# Substitutions at the interface of a minibinder with DIR1

The target is the putative lipid-transfer protein DIR1 from Arabidopsis thaliana.

Target sequence: AIDLCGMSQDELNECKPAVSKENPTSPSQPCCTALQHADFACLCGYKNSPWLGSFGVDPELASALPKQCGLANAPTC

Starting binder sequence: SSARNEALIILEFLIDNIRENGSNKRAAYKVAIKELRKIFKGDKEIIDAIDEFEKLVDKGASKEKLIEAAERILNLVMQ

All structures and binding outcomes described here are computational predictions rather than measurements.

## The first helix and its supporting positions

The first variant combines E12N and F13W, and the calculation strongly favors it over the starting design. On the binder's first helix, Phe13 lies against target Trp51 and Phe55. Trp13 keeps both partners, reaches target Lys16, Leu52 and Val57, and forms a hydrogen bond to target Asn13. Next to it, Asn12 only grazes target Ile2 and Gln9, against which Glu12 rested. The larger indole ring, with a hydrogen-bond donor that phenylalanine lacks, is a plausible source of the gain, although either substitution could contribute. This variant becomes the reference, the best design so far and the basis for further substitutions.

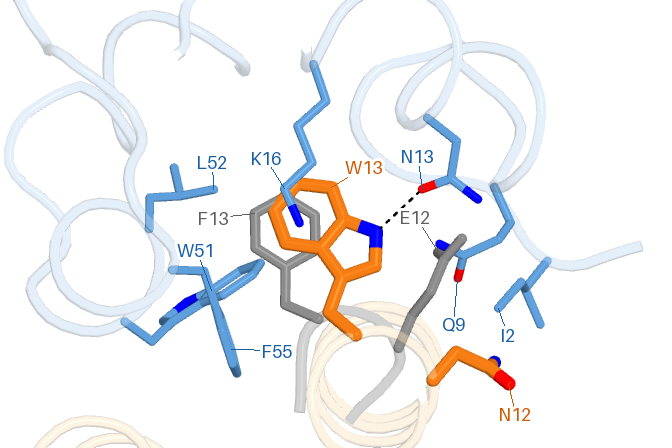
F13W and E12N, with old side chains in gray, new ones in orange, and target Ile2, Gln9, Asn13, Lys16, Trp51, Leu52 and Phe55 in blue. Dashes in these pictures mark polar contacts in a single prediction; the text counts only contacts that most of the models share.

L8W with I10Y is strongly disfavored relative to the reference. Binder Leu8 and Ile10, both on the first helix, ordinarily touch target Ile2 and Trp51, respectively. Two bulky rings may fit poorly here, but the variant cannot be placed reliably on the target, so its contacts offer no explanation.

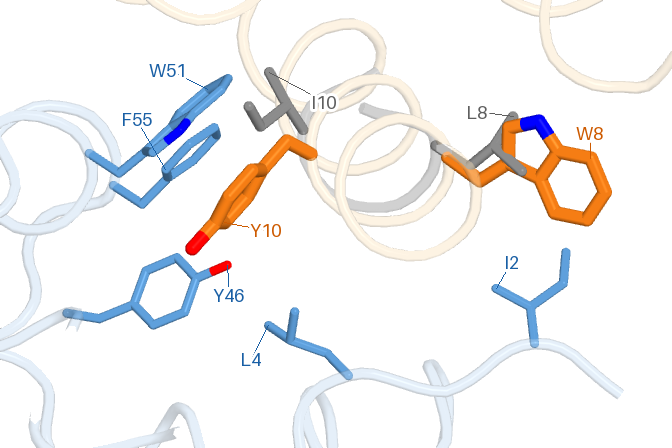
I10Y and L8W, shown with target Ile2, Leu4, Tyr46, Trp51 and Phe55.

The next variant carries W13M and R37K and is disfavored by a wide margin. Binder Met13 still meets target Trp51, Leu52 and Phe55, but gives up Lys16, Val57 and the hydrogen bond to Asn13. Binder Asn5 also loses its bond to the backbone of target Asp3. Since position 37, on the second helix, makes no lasting target contact with either side chain, the loss probably reflects removal of the indole.

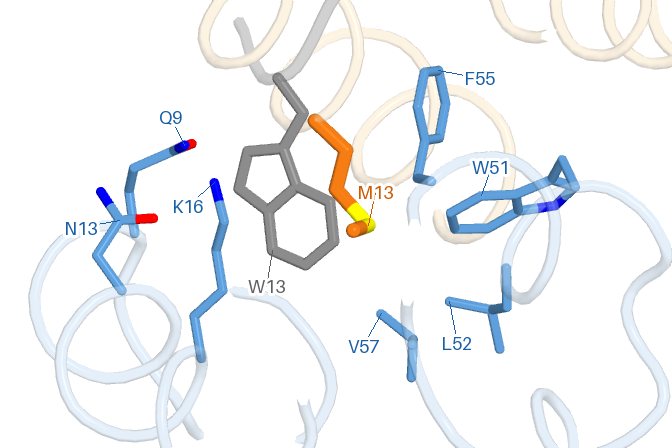
W13M amid target Gln9, Asn13, Lys16, Trp51, Leu52, Phe55 and Val57.

Pairing N5R with V31L is heavily disfavored. Near the start of the binder's first helix, Arg5 bonds to the backbone of target Ala1, whereas Asn5 bonded to that of Asp3. On the second helix, Leu31 retains the contacts of Val31 with target Pro50 and Ser54 but loses Trp51. Both longer side chains may overreach their sites, and their effects cannot be separated.

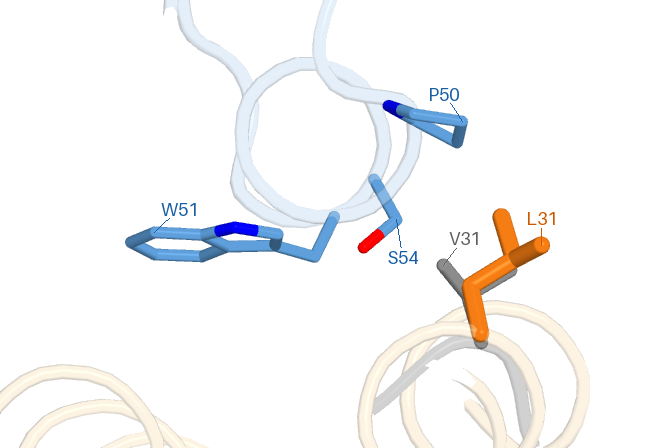
V31L beside target Pro50, Trp51 and Ser54.

## The hydrophobic surface around target Trp51 and Phe55

I9W together with N17I is disfavored by the calculation. Despite its size, binder Trp9 keeps only target Leu4, Leu12 and Trp51, losing the contacts that Ile9 made with Ile2 and Gln9. Binder Ile17 touches target Phe55, as Asn17 did. A salt bridge appears between binder Asp16 and target Lys16, but binder Trp13 loses its hydrogen bond, suggesting that a large ring one helical turn away may disturb it.

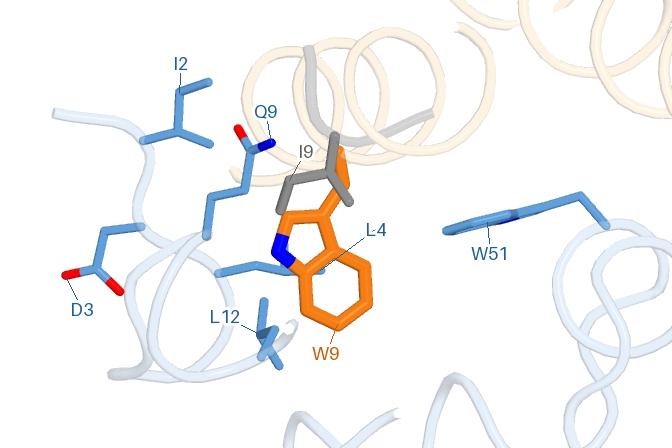
I9W with target Ile2, Asp3, Leu4, Gln9, Leu12 and Trp51.

The variant bearing L14A and A32L is also disfavored. It shifts bulk from the binder's first helix to its second: Ala14 nearly loses the contact of Leu14 with target Phe55, while Leu32 reaches target Trp51 and Phe55, where Ala32 merely brushed the latter. Binder Asn17 and Val31 lose target Phe55 and Ser54, respectively. The added packing apparently fails to compensate.

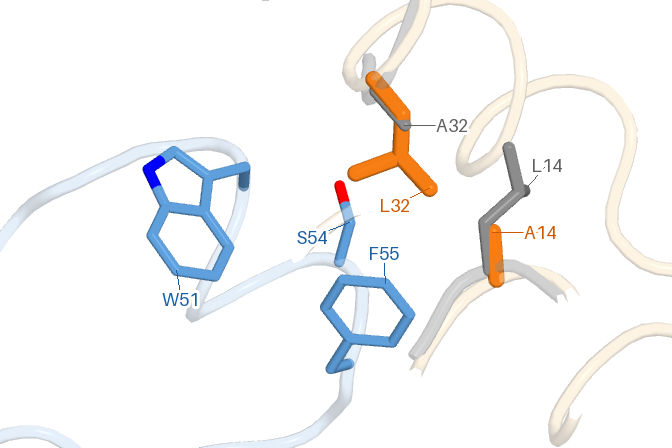
A32L and L14A near target Trp51, Ser54 and Phe55.

With I9V and E35S, the design is strongly favored, and both substitutions enter the reference. Binder Val9 holds target Leu4, Leu12 and Trp51 while releasing Ile2 and Gln9, and binder Trp13 now reaches target Leu12. On the second helix, Ser35 lies against target Trp51, as Glu35 did. Valine may leave the neighboring indole more room, and serine may avoid the cost of shielding a charge from water beside an aromatic ring. Neither can take the credit alone.

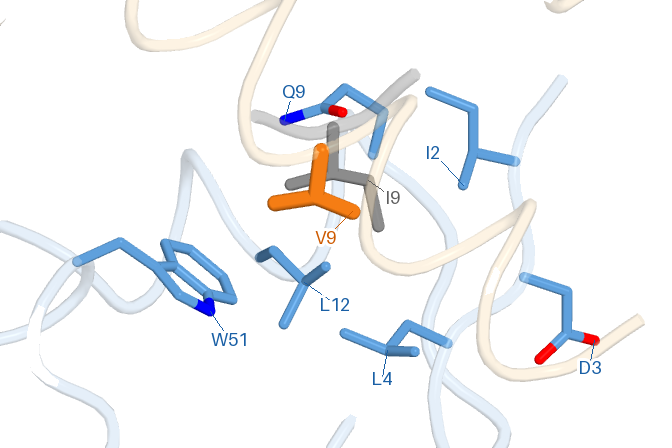
I9V with target Ile2, Asp3, Leu4, Gln9, Leu12 and Trp51.

Against this reference, I10F with L14S is strongly disfavored. Binder Phe10 extends beyond the Trp51 contact of Ile10 to target Leu4, Tyr46 and Phe55, but Ser14 scarcely reaches target Trp51 or Phe55. Binder Glu6 also leaves target Trp51 and bonds to Tyr46 instead. The broader contact at position 10 may be outweighed by that rearrangement or by the exchange of Leu14 for a small polar residue.

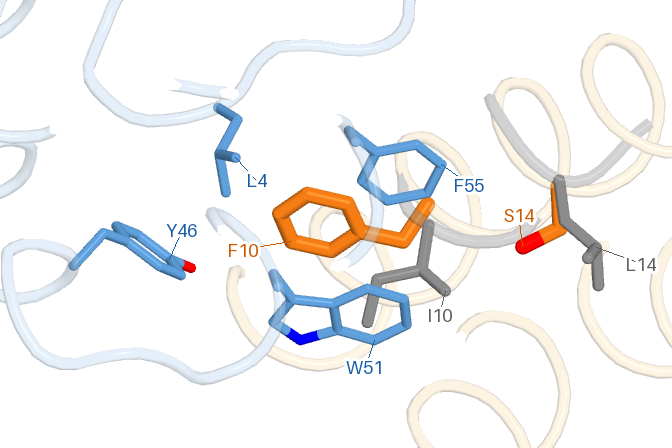
I10F and L14S alongside target Leu4, Tyr46, Trp51 and Phe55.

## Polar positions around the aromatic surface

Introducing E6M and A28T gives a variant that the calculation disfavors. Binder Met6 rests on target Tyr46 and Trp51 as Glu6 does, but lacks the carboxylate that accepts a hydrogen bond from Trp51. On the second helix, Thr28 keeps the contact of Ala28 with target Ser54, bonds to its backbone and touches Phe55. The bond lost at position 6 may matter more than these additions, though threonine could carry its own cost in a helix.

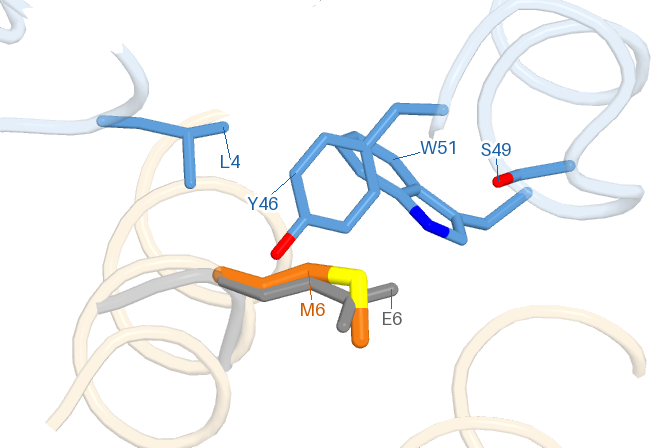
E6M near target Leu4, Tyr46, Ser49 and Trp51.

S23P combined with S35E is disfavored. Binder position 23 lies in a loop and has no persistent target contact before or after. Glu35 touches target Trp51 just as Ser35 does, while binder Ala28 loses target Ser54 and binder Ser2 gains a backbone hydrogen bond to target Tyr46. These contacts do not clearly explain the result; either the restored charge or a stiffer loop could be responsible.

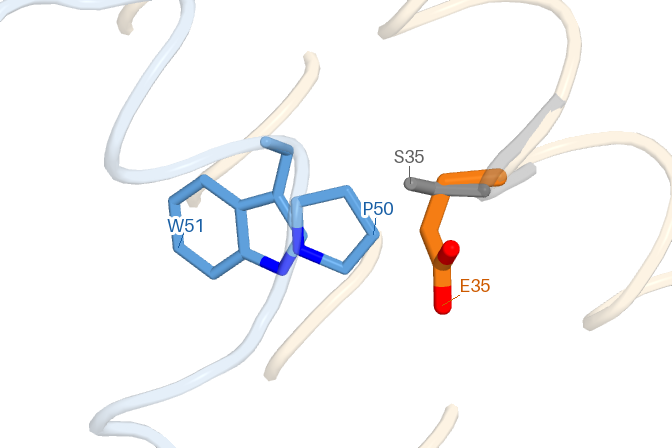
S35E beside target Pro50 and Trp51.

When S35E is paired with N12D, the variant is strongly disfavored. Binder Asp12 trades the contact of Asn12 with target Gln9 for a hydrogen bond to target Asn13. Binder Glu35 stays on target Trp51, and binder Trp13 loses target Leu12. Both substitutions add negative charge, which may be unwelcome at position 12 because this stretch of the target carries Asp10, Glu11 and Glu14.

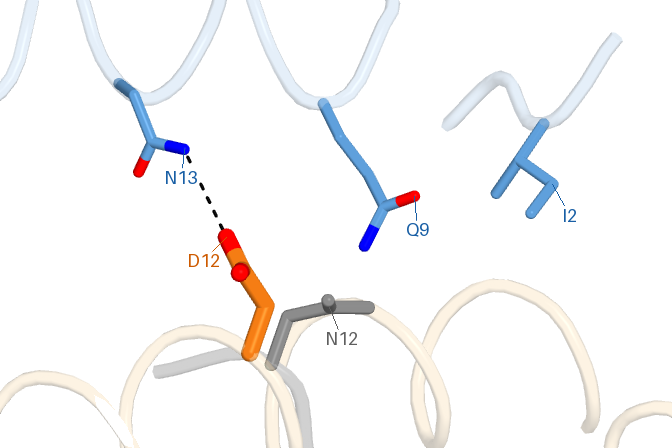
N12D with target Ile2, Gln9 and Asn13.

## The central contacts and the second helix

W13F and L14A together are disfavored by a large margin. Binder Phe13 contacts target Lys16, Trp51, Phe55 and Val57, but loses Leu12, Leu52 and the hydrogen bond to Asn13. Binder Val9 also loses target Leu12, whereas Ala14 maintains contact with target Phe55. The result is consistent with a preference for tryptophan at position 13, although shortening Leu14 may contribute.

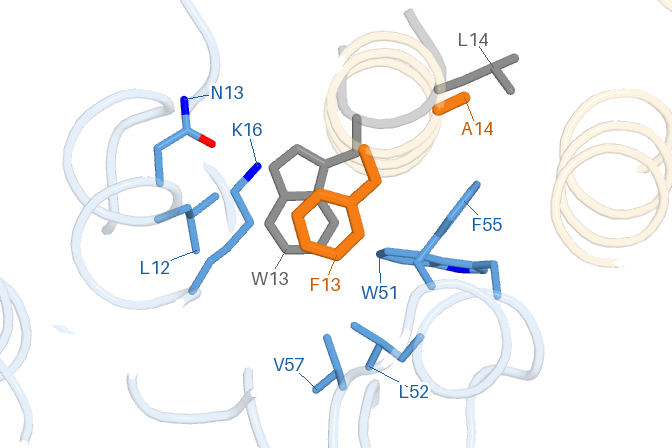
W13F and L14A among target Leu12, Asn13, Lys16, Trp51, Leu52, Phe55 and Val57.

The combination of E6Y and V9S is strongly disfavored. It removes both the binder carboxylate that bonds to target Trp51 and the nonpolar side chain that meets target Leu4, Leu12 and Trp51. Either loss could matter, but the predicted arrangement is too uncertain to assign new contacts.

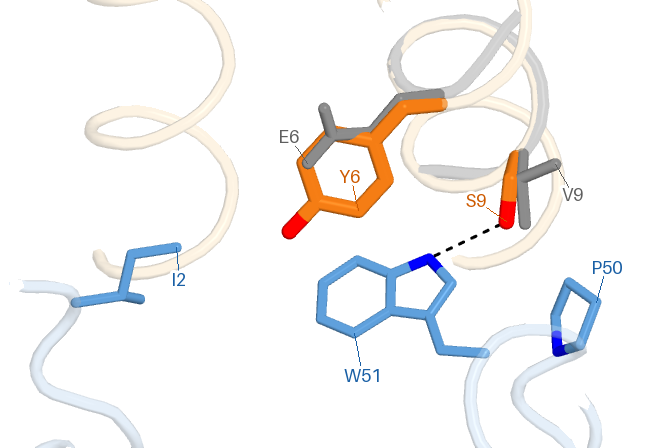
V9S and E6Y, with the old binder superimposed on the new pose, near target Ile2, Pro50 and Trp51.

N17A with A32I is slightly favored and becomes the reference. Binder position 17 only skims target Phe55 as either asparagine or alanine. Binder Ile32 settles against target Ser54 and Phe55, where Ala32 had little contact. This packing may account for the small gain, as may the helical preference of alanine. The earlier Leu32 variant was disfavored, but it also lacked Leu14, so the value of bulk at position 32 remains unsettled.

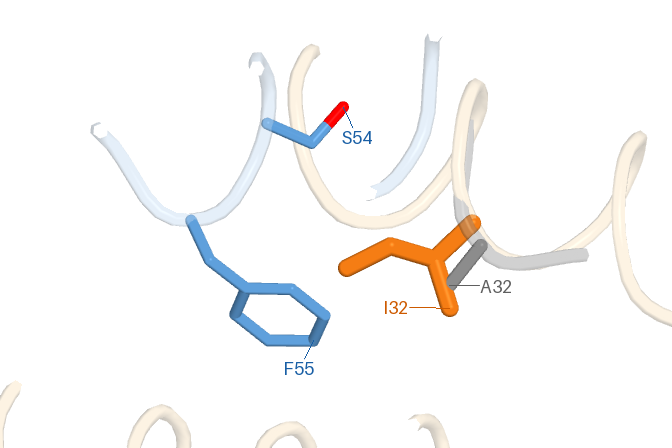
A32I beside target Ser54 and Phe55.

## The interface as a whole

The best design carries I9V, E12N, F13W, N17A, A32I and E35S. The calculation strongly favors it over the starting binder, and its interface is predicted with confidence.

Final binder sequence: SSARNEALVILNWLIDAIRENGSNKRAAYKVIIKSLRKIFKGDKEIIDAIDEFEKLVDKGASKEKLIEAAERILNLVMQ

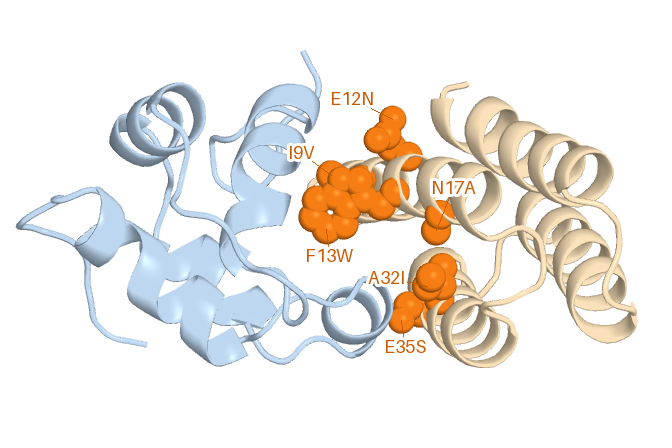
The final complex, with the target in pale blue, the binder in pale orange and side chains that differ from the start as orange spheres.

Because substitutions were made in pairs, preferences at single positions are inferences. The predictions favor a binder that covers target Trp51 and Phe55, centered on a tryptophan at position 13 that also bonds to target Asn13. Along the first helix, they favor a compact nonpolar valine at 9, aliphatic residues at 8, 10 and 14, and polar partners for the target: Asn5 for the Asp3 backbone, Glu6 for Trp51 and neutral Asn12 for Gln9. On the second helix, Ala28, Val31, Ser35 and, more tentatively, Ile32 suit the target surface from Pro50 to Phe55.

The predictions disfavor variants that put large rings at binder positions 8 to 10, replace Trp13, shorten Leu14, disturb the hydrogen bonds of Asn5 or Glu6, or place acidic residues at 12 and 35. Added contacts alone are a poor guide, and the favored designs surround the central tryptophan with side chains of modest size.